How does an antibody grip a small patch that mixes acidic and basic side chains with exposed hydrophobic ones? Charges need partners and nonpolar surfaces need cover, all without crowding. The target here is a DUF4258 domain-containing protein from Corynebacterium, and the binder is an antibody Fv, numbered sequentially along each chain. Every structure and change in binding described is a prediction, not a measurement.

Target: MTSELVLTAHARRRMRQRGISQNEILQVLRDPETRFPGKSPGTTQYRKKLGNVICVVAVDDEYPWKIVTVFSVEEGF

Starting design: VH: QVQLQQSGSEMARPGASVKLPCKASGDTSTNYAIHWVKQRHGHGPEWIGNIFNDDGDTNYAEKFKNKVTLTVDRSSRTVYMHLSRLTSEDSAVYYCTRRDGRHGVLYWGQGTSLTVSS VL: DILMTQTPLSLPVSLGDQASISCRSSQNLLSLFGEILLEWYLQRPGQSPKLLIYKGSNRASGVPDRFSGSGSGTDFTLKISRVEAEDLGIYYCFQGLTIPFTFGGGTKLEIK

The predicted pose of the binder on its target:
Amino acid sequence: MTSELVLTAHARRRMRQRGISQNEILQVLRDPETRFPGKSPGTTQYRKKLGNVICVVAVDDEYPWKIVTVFSVEEGF
Amino acid sequence: QVQLQQSGSEMARPGASVKLPCKASGDTSTNYAIHWVKQRHGHGPEWIGNIFNDDGDTNYAEKFKNKVTLTVDRSSRTVYMHLSRLTSEDSAVYYCTRRDGRHGVLYWGQGTSLTVSS
Amino acid sequence: DILMTQTPLSLPVSLGDQASISCRSSQNLLSLFGEILLEWYLQRPGQSPKLLIYKGSNRASGVPDRFSGSGSGTDFTLKISRVEAEDLGIYYCFQGLTIPFTFGGGTKLEIK
């Protein structure tokens, strides 16, 4: 685990459920294809196609990056 | 607009403990951190630690781990900094800070002046 | 811990002068995500610090364009193109890359 990410218990559970790796989260956050405000105020959703579209929700403007949740969607999300 | 309300002044005796509040208002965000900063008179600021409002997750600078405990009361939107075993070295202004989730916006409380003396 | 070294400690100026303040970090401040986690603050007498610059070069909301931040790696500079009276006070650089987050020792901008 990189010291630049903080994974919540919820995010870790979603990673296991969806087979999303920490490396995929890093790839999404380093070079997102889209981003928009998250459902919860103070968060942003980042997306990138890495096979499926990988979606990462993180707390805004905090470092290390705190990951609230992750999920995946089919192409064309 | 986000506001951070701190008490203005606190006084305590050496060896005692004190609990400094930081109440957030002015928005509905739940996903933010409150950071705490110590500034002794005539010195630069020092980062103490932070606490996340949503889940109470904390991070501390090592020098403060045995001095400071951060807690949150989500129902009142108040973060507390608990300082223990006070000495004169703890006399300082303590600030809480928060971002509103937009780049380039950072809110500071007005600071609590803590005086530790017999 | 990342050490933040500021120079000069004191910078006497006349109003209208250009001012330049240097900050050096003991480690590179570039994050894995391509962001420079360096901030600049101004603390006016009797006030809390105010964010001027974030992520190395971005001006915070409401900060005049006479303030500019530059630099990368371990060497950073804050410039004020034309000093005004409200700019007097103590400037701090700050790194937000590695806990514990740390401030520089400060640069006092004051009238000659």
């Amino acid at each position: 685990m990189t010291s630049e990410l903080v994974l919540t218990a919820h995010a870790r559970r979603r990673m296991r459920q969806r087979g999303i790796s920490q490396n995929e989260i890093l790839q999404v956050l380093r070079d997102p294809e889209t981003r928009f405000p998250g459902k919860s105020p103070g968060t942003t959703q980042y997306r990138k196609k890495l096979g499926n579209v990988i979606c990462v929700v993180a707390v805004d403007d905090e470092y290390p990056w705190k990951i609230v949740t992750v999920f995946s969607v089919e192409e064309g999300f | 607009q986000v506001q951070l309300q701190q008490s203005g002044s606190e006084m305590a005796r050496p060896g005692a403990s004190v609990k400094l509040p930081c109440k957030a208002s002015g928005d509905t965000s739940t996903n933010y951190a409150i950071h705490w900063v110590k500034q002794r008179h005539g010195h630069g600021p020092e980062w103490i630690g932070n606490i996340f409002n949503d889940d109470g997750d904390t991070n501390y600078a090592e020098k403060f781990k045995n001095k400071v405990t951060l807690t949150v009361d989500r129902s009142s939107r108040t973060v507390y900094m608990h300082l223990s075993r006070l000495t004169s070295e703890d006399s300082a202004v303590y600030y809480c800070t928060r971002r509103d989730g937009r780049h380039g916006v950072l809110y500071w409380g007005q600071g609590t002046s803590l005086t530790v003396s017999s | 811990d990342i050490l933040m070294t500021q120079t000069p400690l004191s910078l006497p100026v006349s109003l209208g002068d250009q001012a330049s303040i240097s900050c050096r970090s003991s480690q590179n401040l570039l994050s894995l995500f391509g962001e420079i986690l360096l901030e600049w603050y101004l603390q006016r007498p009797g006030q809390s610090p105010k964010l001027l610059i974030y992520k190395g070069s971005n001006r915070a909301s409401g900060v005049p364009d006479r303030f500019s931040g530059s630099g990368s790696g371990t060497d950073f500079t804050l410039k004020i193109s034309r000093v005004e009276a409200e700019d007097l006070g103590i400037y701090y650089c700050f790194q937000g890359l590695t806990i514990p987050f740390t401030f520089g020792g400060g640069t006092k901008l004051e009238i000659k």

Each mutant is built on and compared with the best design so far, the incumbent.

## Mutant 1

Problem: What does heavy-chain R102K + light-chain L37R do? R102 hydrogen-bonds through its backbone to target D61, and L37 lies against target Y63.

Solution: Predicted binding is improved, and both edits are kept. K102 only grazes D61, while R37 stays on Y63. A cation may suit that aromatic ring, though neither edit is tested alone.

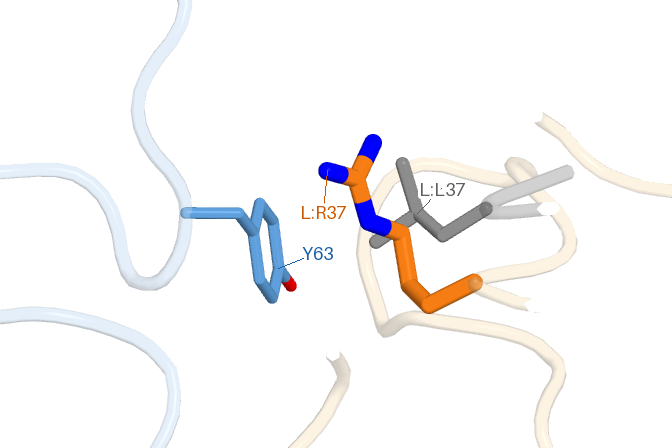
Light-chain L37R beside target Y63, with the old side chain gray, the new one orange and target residues blue. In every panel, a dashed line is a polar contact in that particular model; the text follows the consensus of the predictions, so the two can differ.

## Mutant 2

Problem: How does heavy-chain S29W + A33K fare? S29 brushes target P41 and G42, and A33 sits against target E62.

Solution: The calculation strongly disfavors it and finds no reliable pose. Lysine could complement E62, but either larger side chain may lack room.

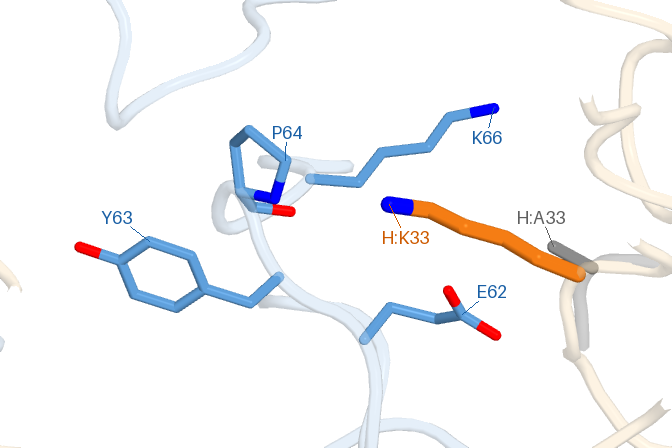
Heavy-chain A33K, laid onto the incumbent's pose, near target E62, Y63, P64 and K66.

## Mutant 3

Problem: What follows from heavy-chain F52W + light-chain F33V? F52 contacts target V59, E62 and K66; F33 contacts target L26, L29, R30, Y63 and W65.

Solution: The modelled interaction gets much weaker. W52 keeps the same partners, but V33 loses L26 and Y63, and heavy-chain N31 loses its backbone bond to target P41. Valine may underfill this largely hydrophobic patch.

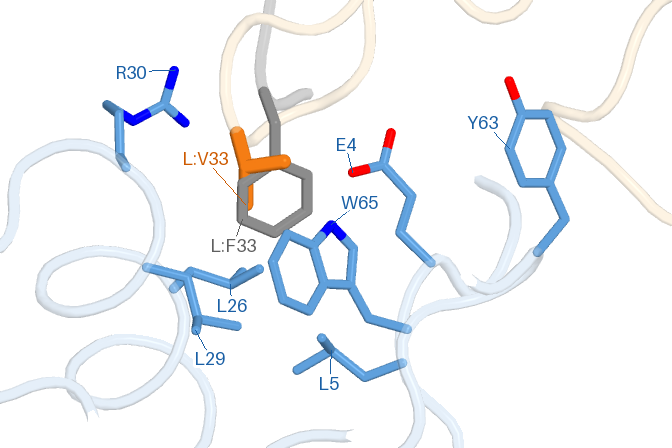
Light-chain F33V among target L26, L29, R30, Y63 and W65.

## Mutant 4

Problem: What about heavy-chain D100Y + light-chain R37V? D100 has no lasting target contact, and R37 rests on target Y63.

Solution: It underperforms in silico. Y100 skims target D61, V37 still meets Y63, and heavy-chain T30 and G101 gain backbone hydrogen bonds. These contacts do not explain the decline; losing the cation may contribute.

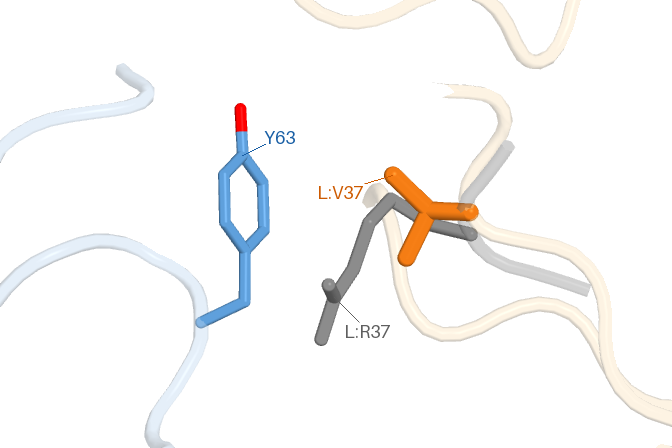
Light-chain R37V beside target Y63.

## Mutant 5

Problem: What happens with heavy-chain N31L + R99M? N31 hydrogen-bonds to the backbone of target P41 and contacts G42 and T43; R99 grazes target D61 and E62.

Solution: Predicted binding is sharply reduced, with no dependable pose. Removing a hydrogen-bonding amide and a positive charge beside acidic residues could each be costly.

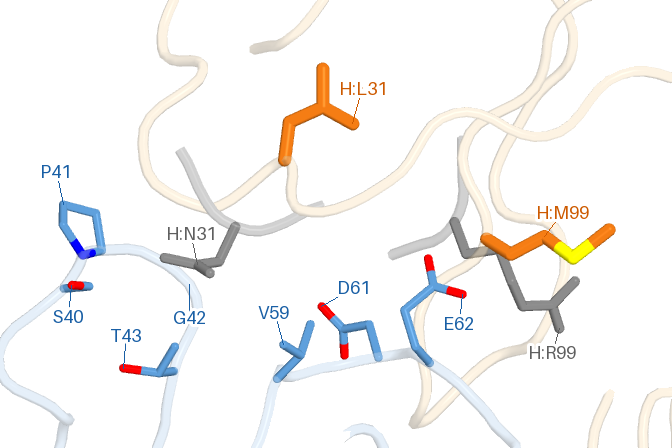
Heavy-chain N31L + R99M, laid onto the incumbent's pose, near target P41, G42, T43, D61 and E62.

## Mutant 6

Problem: How does heavy-chain R99S + G101P compare? Both original residues lightly touch target D61, and R99 also brushes E62.

Solution: The calculation disfavors it heavily and yields no trustworthy pose. Serine gives up the charge facing the acidic loop, and proline may distort the binder's backbone.

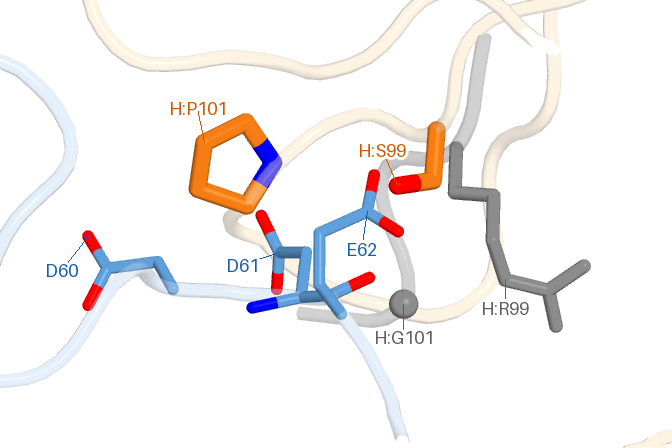
Heavy-chain R99S + G101P, laid onto the incumbent's pose, near target D60, D61 and E62.

## Mutant 7

Problem: What does light-chain S31Y + G96F do? S31 lies against target Y63, which G96 just reaches.

Solution: This mutant badly underperforms in silico, and its placement is uncertain. Two added rings probably crowd the space around Y63.

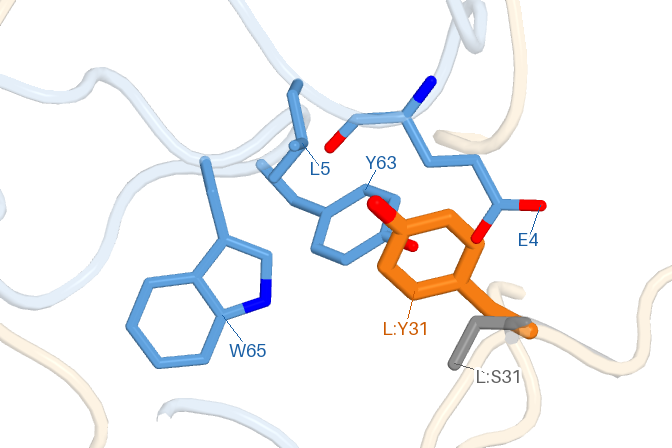
Light-chain S31Y, laid onto the incumbent's pose, near target E4, Y63 and W65.

## Mutant 8

Problem: What comes of heavy-chain D100L + light-chain R37K? D100 has no steady partner, while R37 contacts target Y63.

Solution: The modelled interface improves, and both edits join the incumbent. L100 grazes target D61, and K37 stays on Y63. Heavy-chain T30 gains hydrogen bonds to the backbone of target P41, though it also bonds there in mutant 4. Removing an acid near D61 while keeping a cation on Y63 plausibly helps.

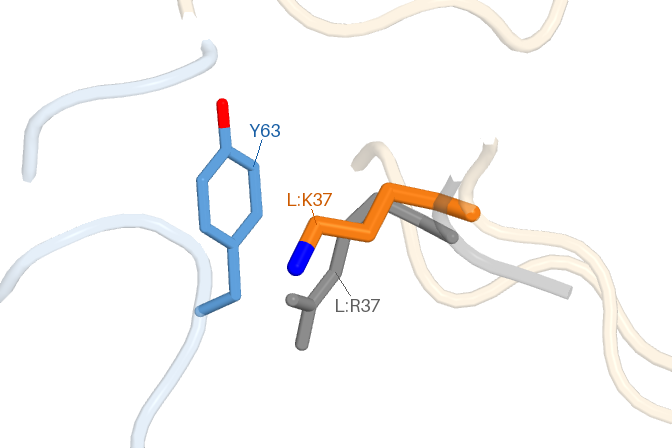
Light-chain R37K beside target Y63.

## Mutant 9

Problem: How does heavy-chain D55A + light-chain F33L fare? D55 forms a salt bridge with target K66, and F33 spans target L26, L29, R30, Y63 and W65.

Solution: The modelled interface deteriorates markedly. A55 loses touch with the target, and L33 retains only R30 and W65. The missing charge pair and thinner hydrophobic cover could both matter.

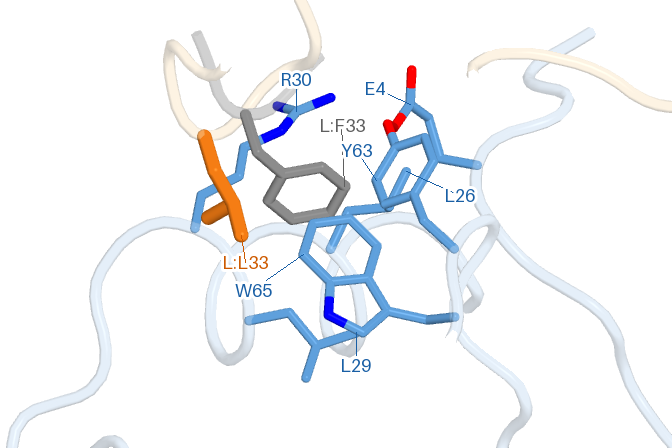
Light-chain F33L among target L26, L29, R30, Y63 and W65.

## Mutant 10

Problem: What about heavy-chain Y32F + light-chain L97H? Y32 brushes target V59, and L97 rests against target E4.

Solution: Predicted binding is reduced. F32 still brushes V59, but heavy-chain N31 loses it, and H97 only skims target S3, E4, Y63 and P64. Histidine may fit less snugly than leucine.

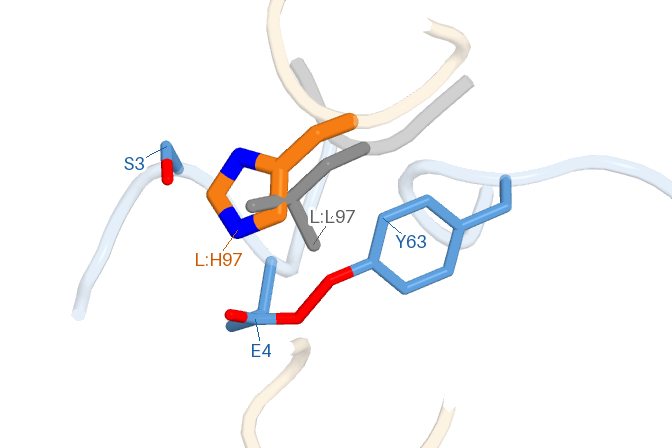
Light-chain L97H near target S3, E4 and Y63.

## Mutant 11

Problem: What follows from light-chain K37R + I99L? K37 contacts target Y63, and I99 contacts target P64.

Solution: Predicted binding is essentially unchanged, so the incumbent stays. Both replacements keep their partners, while contacts elsewhere come and go. These conservative swaps appear tolerated together.

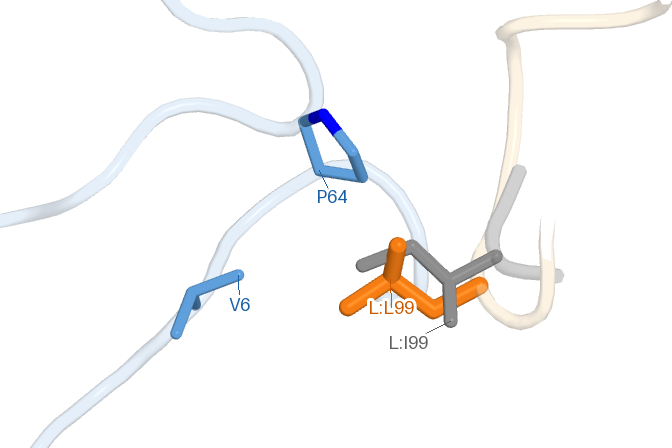
Light-chain I99L near target V6 and P64.

## Mutant 12

Problem: What does heavy-chain F52Y + R99I do? F52 lies against target V59, E62 and K66, and R99 against target D61 and E62.

Solution: The modelled interaction gets far weaker. The binder adopts another pose, with Y52 on target M1 and R12 and I99 on target S3. Losing arginine's attraction to the acidic loop may help dislodge it.

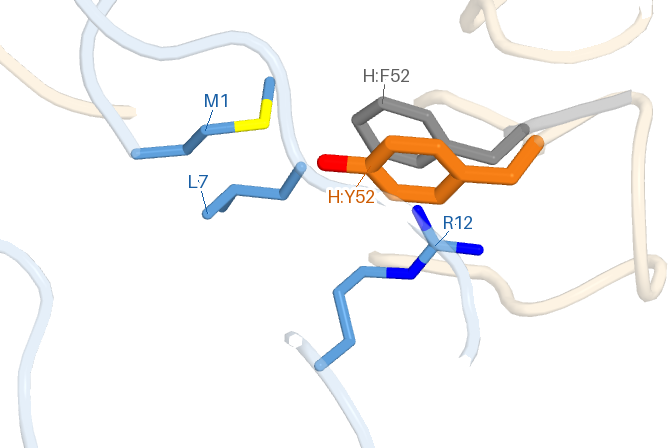
Heavy-chain F52Y, with the old binder laid onto the new pose, near target M1, L7 and R12.

## Mutant 13

Problem: What happens with heavy-chain F52Y + K102R? F52 meets target V59, E62 and K66; K102 now has no stable contact.

Solution: It is strongly disfavored by the calculation. R102 reaches target W65 and hydrogen-bonds to the backbone of E62, but Y52 loses V59. The added hydroxyl may fit poorly, although this mutant also reverses an earlier edit.

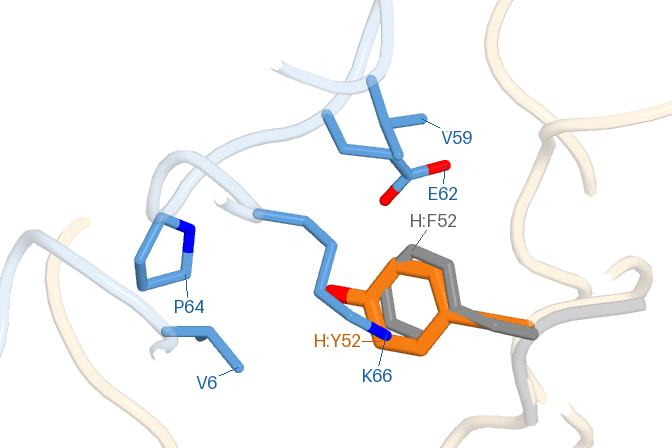
Heavy-chain F52Y near target V59, E62 and K66.

## Mutant 14

Problem: How does light-chain L97F + I99L compare? L97 contacts target E4, and I99 target P64.

Solution: The modelled interface deteriorates. L99 keeps P64, but F97 leaves E4 and only grazes target Y63 and P64, while light-chain F33 loses Y63. Since I99L appears tolerated in mutant 11, the bulkier F97 is the likelier cause.

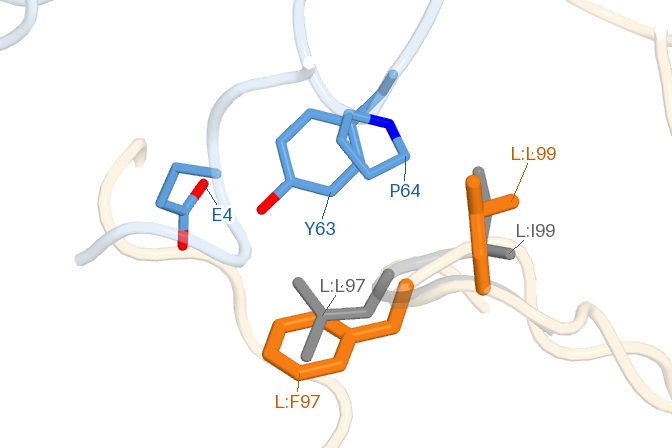
Light-chain L97F + I99L near target E4, Y63 and P64.

## Mutant 15

Problem: What comes of heavy-chain S29A + F52Y? S29 skims target P41 and G42, while F52 covers target V59, E62 and K66.

Solution: The mutant underperforms in silico. A29 brushes P41, and Y52 retains only K66. Tyrosine loses V59 in every pairing tried, suggesting that its hydroxyl is unwelcome here.

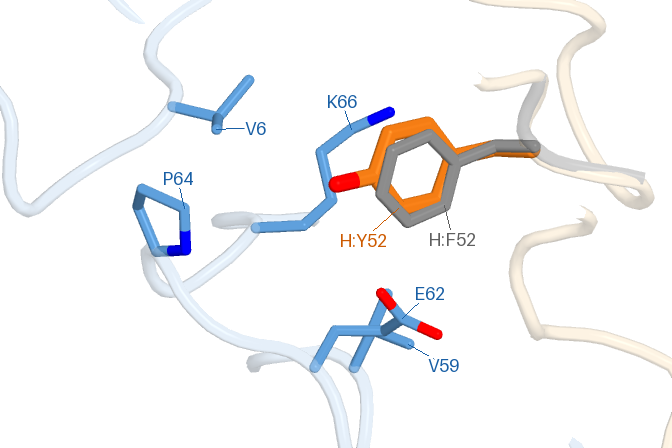
Heavy-chain F52Y beside target V59, E62 and K66.

## Mutant 16

Problem: What about heavy-chain D55S + light-chain L32F? D55 pairs with target K66; L32 contacts target M1 and E4, and its backbone hydrogen-bonds to E4 and R30.

Solution: Predicted binding is reduced. F32 keeps those backbone bonds and trades M1 for L26 and R30, while light-chain L97 moves from E4 to Y63. S55 hydrogen-bonds to K66, probably a poor substitute for a salt bridge.

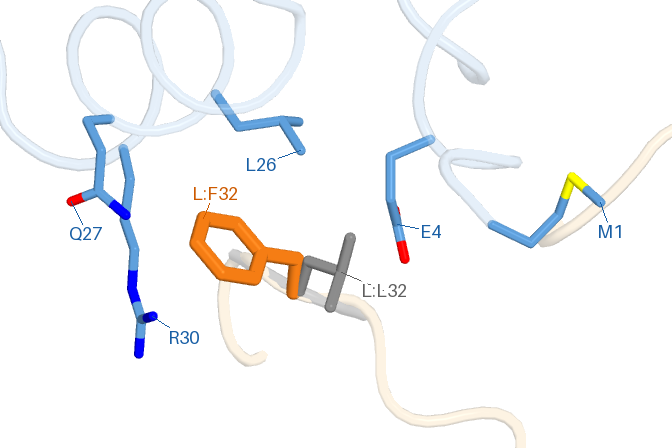
Light-chain L32F near target M1, E4, L26 and R30.

## What the target wants

The best design is mutant 8, carrying heavy-chain D100L + R102K and light-chain L37K. Its modelled interface is confidently placed, and predicted binding is greatly improved over the start.

Final design: VH: QVQLQQSGSEMARPGASVKLPCKASGDTSTNYAIHWVKQRHGHGPEWIGNIFNDDGDTNYAEKFKNKVTLTVDRSSRTVYMHLSRLTSEDSAVYYCTRRLGKHGVLYWGQGTSLTVSS VL: DILMTQTPLSLPVSLGDQASISCRSSQNLLSLFGEIKLEWYLQRPGQSPKLLIYKGSNRASGVPDRFSGSGSGTDFTLKISRVEAEDLGIYYCFQGLTIPFTFGGGTKLEIK

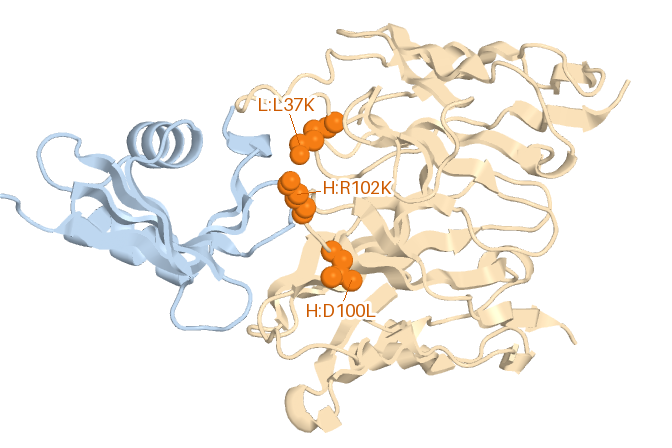
The final complex, with the target pale blue, the binder pale orange and side chains changed from the start as orange spheres.

Because all edits come in pairs, individual preferences are inferences. On the heavy chain, the predictions favor acidic D55 and D57 at target K66, phenylalanine at 52 against target V59, and positive R99 by target D61 and E62. Small A33 and hydrogen-bonding H35 also meet E62, while T30 and N31 hold the backbone of target P41. Leucine at 100 and lysine at 102 belong to the favored combination despite little direct contact.

On the light chain, they favor aromatic F33 across target L26, L29, R30, Y63 and W65, and lysine or arginine at 37 against Y63. Leucines at 32 and 97 meet target E4, and an aliphatic residue at 99 covers target P64.

The predictions argue against neutralizing heavy-chain D55 or R99, enlarging heavy-chain F52, shrinking light-chain F33, or adding bulk at the small residues around target E62 and Y63.